Q: The target is PTS mannose transporter subunit IIAB.

Target sequence: MAIIATRIDGRLIHGQVANLWTTKLNIGRIMVIDDAVAQNDIEKQGLKLACPPGVKLSILPIEKAANNIKEGKYDSQRLLIVARRPENFLRLVEYGVELPELNVGNMSQTPETRSVTRSINVVDKDIADFDALAAKGVKLFAQMVPGDSPKDFMPLLDKVR

Starting minibinder: SYSGYPYSLTKAELREALREAGVEERYLSEMVRVLLIFFADAATGRIYFKTEQDLNDFKEALKRIVANLHASKRRKEAAQ

Predicted starting complex, target first:
């Protein structure tokens, strides 16, 4: 019962969206997996401030997160794993964590991105990483907030190939 | 203001709040960037609050962030 949900969010822990998901899923811990953020004290303090009240926060390098999960450190907890990009979850899976599904919630726009939806923006590397996740059996869906109906993500991605 | 969220901080007001909280000039731009990523409305670049107390609580929380960053830096320096 450790991993309850996995979600891509370009803003990691964003305001009311984080509150909605943690409340709906009765999350006890958010785990941010990002090698760079794990070394950035300013970003870590921002995430601590943004984390919903009553929810514990882990900010970890990806390999350490995978090892901690496999060692059962969170087995008594309800865990939401969050990262900015599909690469982070692909690496988590490559380190041996089983992910049956992944919510593509929000991916930030840049001058280099193409829009899959208004809130989901990708570059070619993201597309390759999503293909690799799907090839490993991860079911990808898009759902911004719990009140939305989830949509299969890969058909949406096909429109911007 | 947004409906139901009449209080806000602009980027400039956030920068000043961070300066008042004790952030050195050379780090202000990075801290502003990071906090806007986590808290700001994407369309306006502003951070919104339901009540004036929520705004004031946020500003007080910035002081704790600065104190935590100073404490973390001292621990890293002492470990060298």

A: All structures and outcomes discussed here are computed predictions that no measurement has verified.

Q: The first candidate combines L36→R in the binder's second helix with A61→G in its third. True or false: it binds less tightly than the starting design.

A: False; it is predicted to bind more tightly, and it becomes the working design. Before and after, position 36 only grazes target R11 and position 61 only grazes target L49. These contacts don't explain the gain, and neither mutation can take the credit alone.

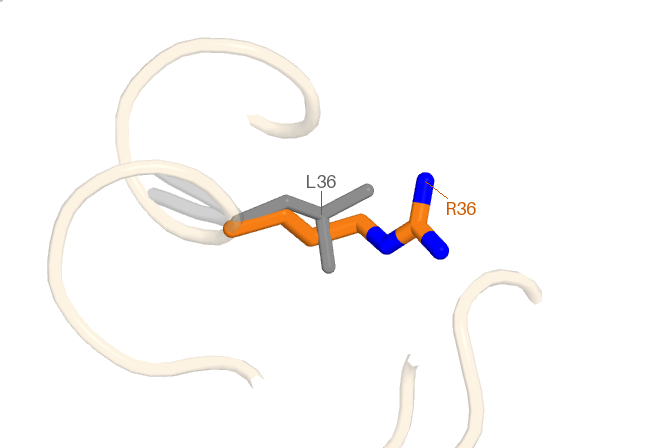
L36→R, with the old side chain gray and the new one orange; target residues, blue in other close-ups, are too distant to appear. Throughout, dashed lines are the polar contacts of just the one model drawn; the discussion ignores those that don't recur across predictions.

Q: Do I65→Y and N68→L, together in the third helix, make a better binder?

A: No, a far poorer one in the predictions. I65 rests against target Q45 and L49, and N68 hydrogen-bonds to Q45. The tyrosine leaves L49, lying against target Q45 and G46 and bonding to the backbone of I42, while leucine cannot keep the hydrogen bond to Q45. Either change could be responsible.

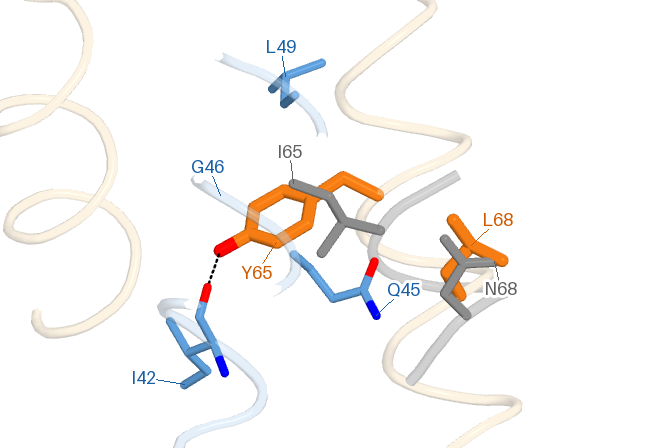
I65→Y and N68→L beside target I42, Q45, G46 and L49.

Q: Does F39→L, in the second helix, enhance binding?

A: No, it reduces predicted binding. Both side chains sit against target L49 and A50. Since the partners are unchanged, the smaller leucine may simply cover this hydrophobic patch less fully than the ring does.

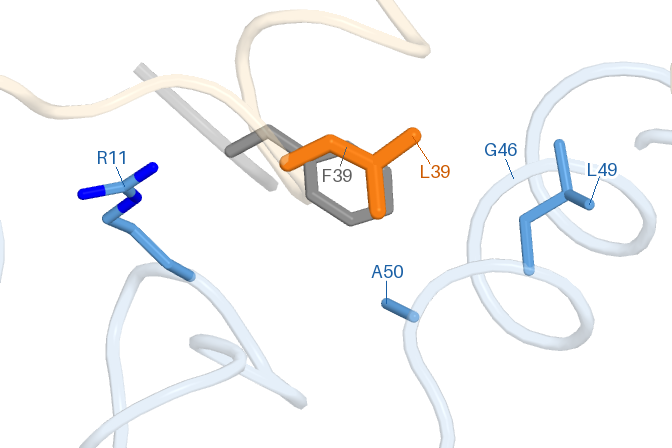
F39→L with target R11, G46, L49 and A50.

Q: Can M31→D, in the same helix, be regarded as beneficial?

A: No, it is predicted to be highly detrimental. M31 lies against target I42, whereas the aspartate variant cannot be placed reliably on the target. Its contacts are therefore unknown, but a short, charged side chain is plausibly a poor partner for isoleucine.

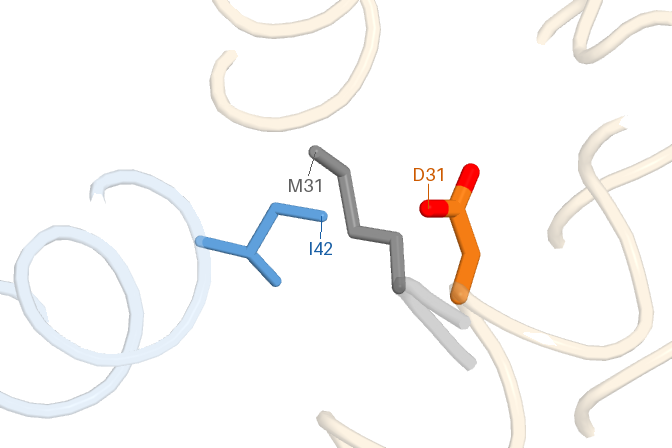
M31→D beside target I42.

Q: True or false: F58→Y, in the third helix, changes binding very little.

A: True, as modelled. Either ring leans on target L49, and the added hydroxyl appears to make little difference. The working design keeps F58.

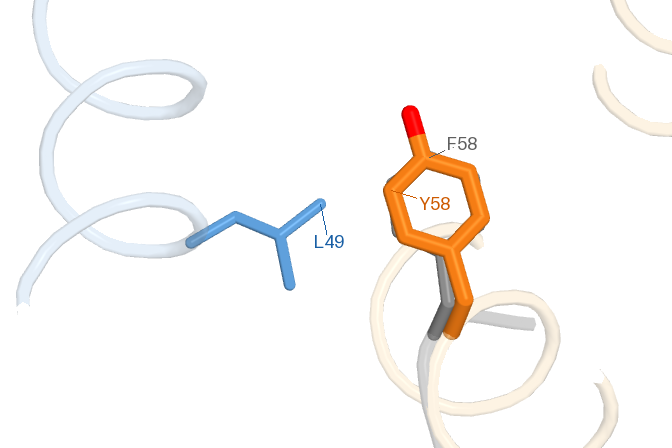
F58→Y beside target L49.

Q: Suppose G61→F were present in the third helix. Would this become a poorer binder?

A: Yes, it is expected to be much poorer. G61 only brushes target L49, and with phenylalanine no dependable bound arrangement emerges. Alanine and glycine are both accommodated here, so there may be too little room for a ring.

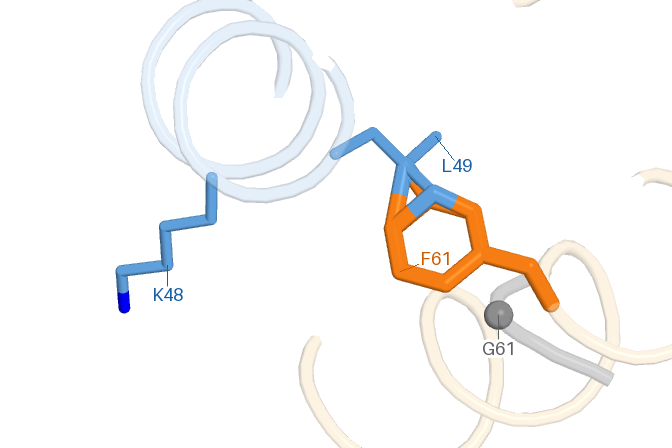
G61→F with target K48 and L49.

Q: True or false: the candidate with I37→D, in the second helix, binds less tightly than the working design.

A: False; predicted binding is roughly equal. I37 hydrogen-bonds through its backbone to target R11, while aspartate hardly meets that arginine. Their opposite charges yield no salt bridge in the model, and I37 stays.

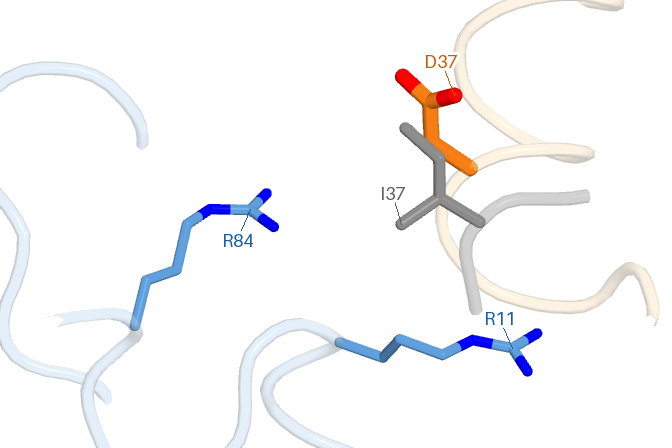
I37→D with target R11 and R84.

Q: Is the version with F38→Q, one residue along, a better binder?

A: No, the two are computed to be on par. F38 nestles among target R11, L12, E43, G46 and L47. Glutamine trades that packing for a hydrogen bond to the backbone of R11, which may offset the loss. F38 is retained.

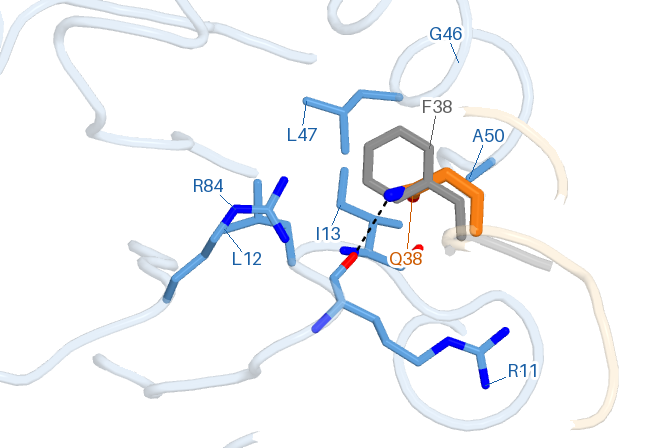
F38→Q among target R11, L12, G46, L47 and A50.

Q: Does S72→I, in the third helix, enhance binding?

A: Yes, it greatly enhances predicted binding and joins the working design. S72 hydrogen-bonds to target D41 in the starting design, but by this stage scarcely reaches it. Isoleucine settles against D41. Even a charged residue has carbon atoms to lean on, so a closer fit may be the reason, perhaps helped by isoleucine suiting a helix somewhat better than serine.

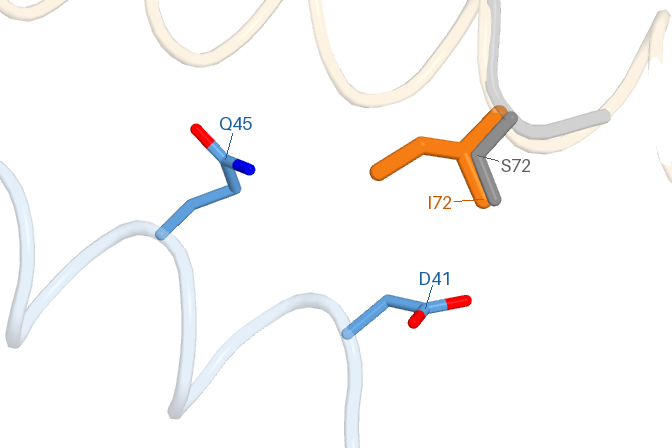
S72→I beside target D41 and Q45.

Q: Can Y5→H, in a loop near the binder's N-terminus, be considered beneficial?

A: No, it is inconsequential in the predictions. Both rings merely skim target Q16, so there seems little to gain or lose. Y5 remains.

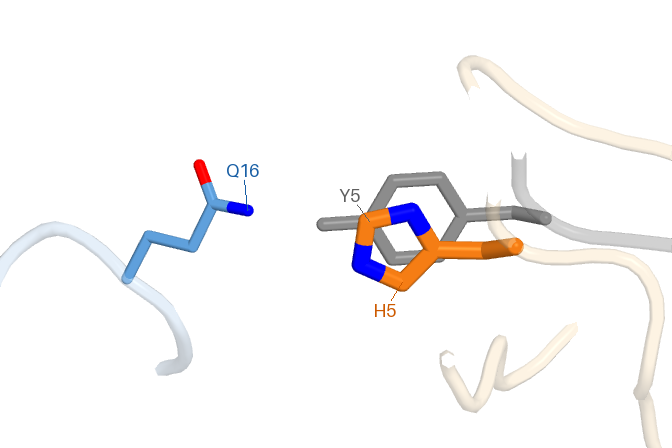
Y5→H near target Q16.

Q: True or false: compared with the working design, F39→N in the second helix changes binding very little.

A: False; modelled binding deteriorates. Asparagine keeps the contact with target A50 but loses the one with L49. A small polar amide probably cannot cover that nonpolar surface as phenylalanine does.

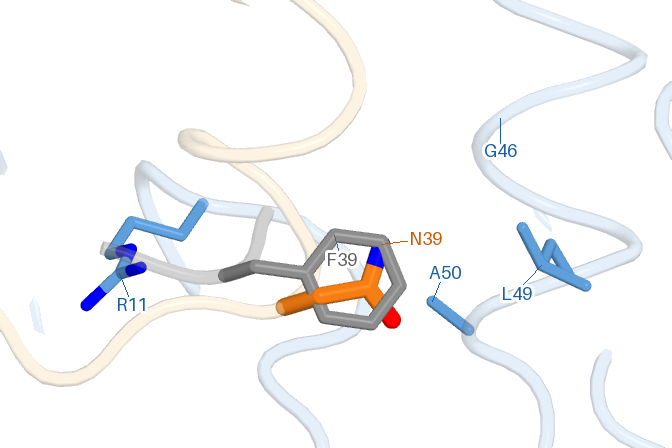
F39→N with target R11, G46, L49 and A50.

Q: Suppose a binder loop carried V23→A. Would binding be poorer?

A: No, it is predicted to be better, and the mutation is carried forward. Neither valine nor alanine makes lasting contact with the target, so the contacts offer no explanation. An indirect effect on the binder's shape is possible.

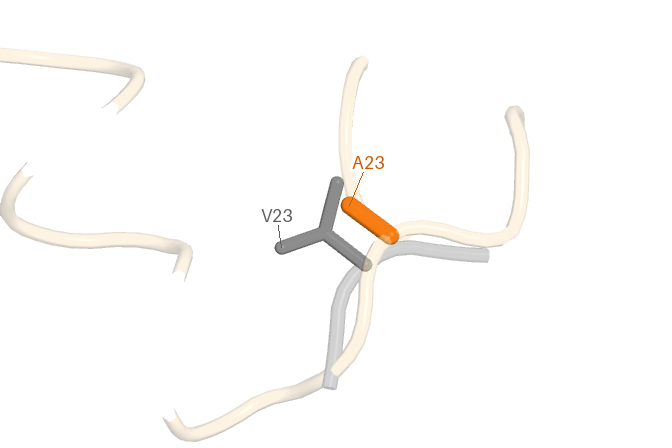
V23→A, with no target residue near enough to show.

Q: True or false: the candidate with F39→V, in the second helix, binds less tightly than the working design.

A: True, far less tightly by prediction. Valine still meets target L49 and A50, and binder F38 even gains contact with target E43, so the list of partners doesn't account for the drop. Valine is short and branches close to the backbone, which may both weaken the packing and disfavor the helix.

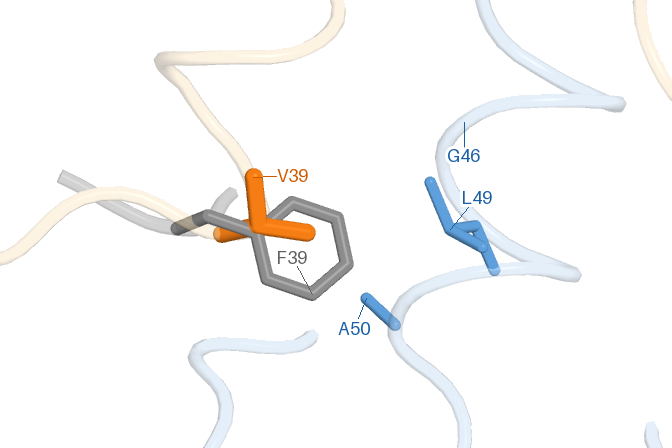
F39→V with target G46, L49 and A50.

Q: Does pairing L35→N with F38→M, both in the second helix, give a better binder?

A: No, a poorer one, as computed. L35 lightly brushes target G46 and L49, and asparagine brushes only L49. In the current working design, F38 contacts target R11, L12, G46, L47 and A50, and its backbone hydrogen-bonds to that of G15. Methionine retains just G46 and L47. Elsewhere, binder K73 gains a salt bridge to target D41, while binder L69 loses touch with target Q45. The cost cannot be assigned to either mutation alone.

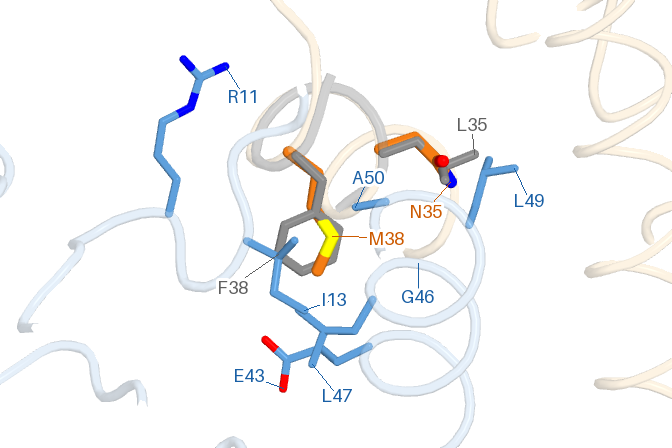
L35→N and F38→M among target R11, E43, G46, L47, L49 and A50.

Q: Does combining Y5→H in the N-terminal loop with F38→L in the second helix enhance binding?

A: No, predicted binding is essentially unaltered, and neither is kept. Position 5 loses its faint contact with target Q16. Of the phenylalanine's partners, leucine holds only target G46 and L47, and binder I37 stops resting on target R11. Methionine keeps the same partners as leucine, which hints, without proving it, that L35→N contributes to the previous candidate's decline.

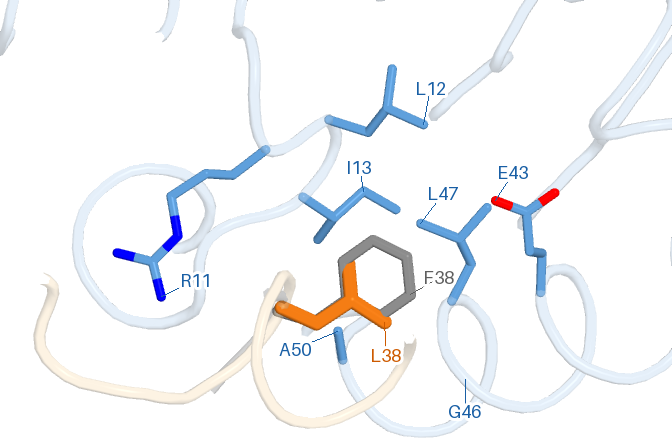
F38→L among target R11, L12, G46, L47 and A50.

Q: Can A40→G, in the loop after the second helix, be regarded as beneficial?

A: No, its computed effect is negligible. The backbone hydrogen bond to target R11 persists, and glycine adds one to target H14. Greater loop flexibility might cancel that gain. A40 stays.

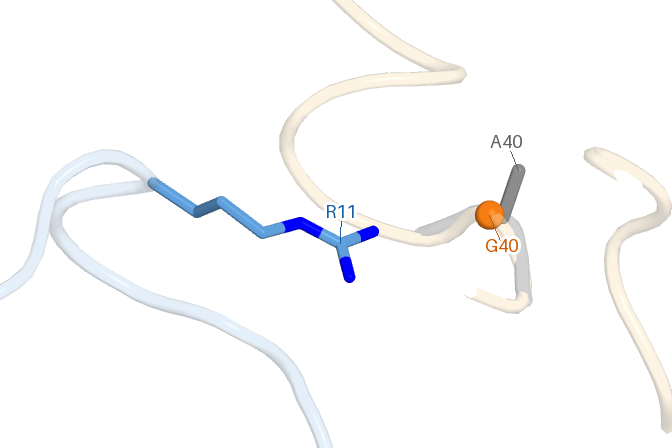
A40→G beside target R11.

Q: True or false: A40→Q, at the same loop position, changes binding very little.

A: True, according to the predictions. Glutamine makes the same backbone hydrogen bond to target R11 as alanine. A contact made by the main chain would explain why alanine, glycine and glutamine serve about equally. The working design is unchanged.

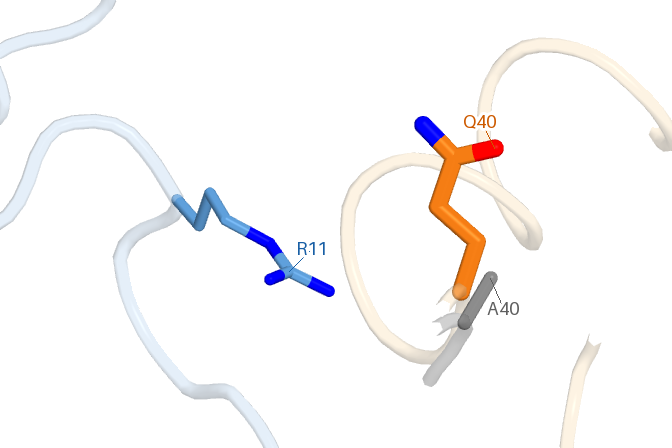
A40→Q beside target R11.

Q: Which design comes out best overall?

A: The one carrying V23→A, L36→R, A61→G and S72→I. It is predicted to bind far better than the starting design, and its interface is modelled with confidence.

Its sequence is: SYSGYPYSLTKAELREALREAGAEERYLSEMVRVLRIFFADAATGRIYFKTEQDLNDFKEGLKRIVANLHAIKRRKEAAQ

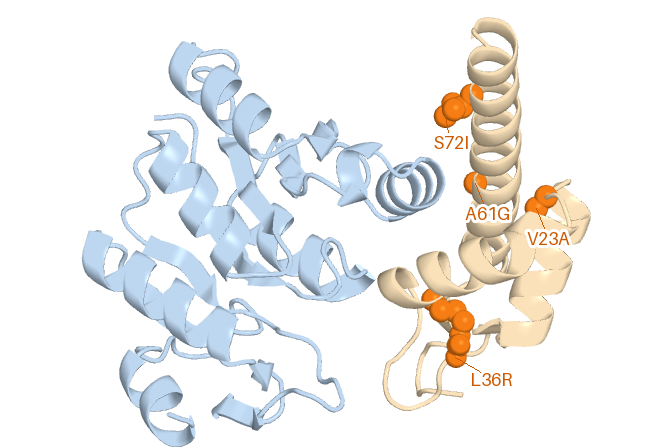
The final complex, with the target pale blue, the binder pale orange and the side chains that differ from the start as orange spheres.

Q: What does this target want from a binder?

A: The predictions favor two helices laying mostly hydrophobic side chains along the target's helix from D41 to A50. Binder Y27, E30, M31, V34 and L69 gather around target I42, while binder F39, F58 and I65 cover target L49. Polar links complete the interface: binder N68 hydrogen-bonds to target Q45, binder K76 forms a salt bridge with target D41, and the binder's backbone at 37 and 40 engages target R11.

On the binder, they favor phenylalanine at 39 over leucine, asparagine and especially valine, isoleucine over serine at 72, methionine at 31 and a small residue at 61. Alanine is preferred to valine at 23, although it has no steady target contact. Position 58 accepts either phenylalanine or tyrosine, and 5, 37 and 40 tolerate the substitutions tried. Position 38 looks central yet accepts glutamine, or leucine alongside Y5→H, so extensive contact need not make a residue indispensable.

Beyond shrinking F39, the predictions argue against aspartate at 31, a bulky ring at 61, and the pairings of I65→Y with N68→L and L35→N with F38→M.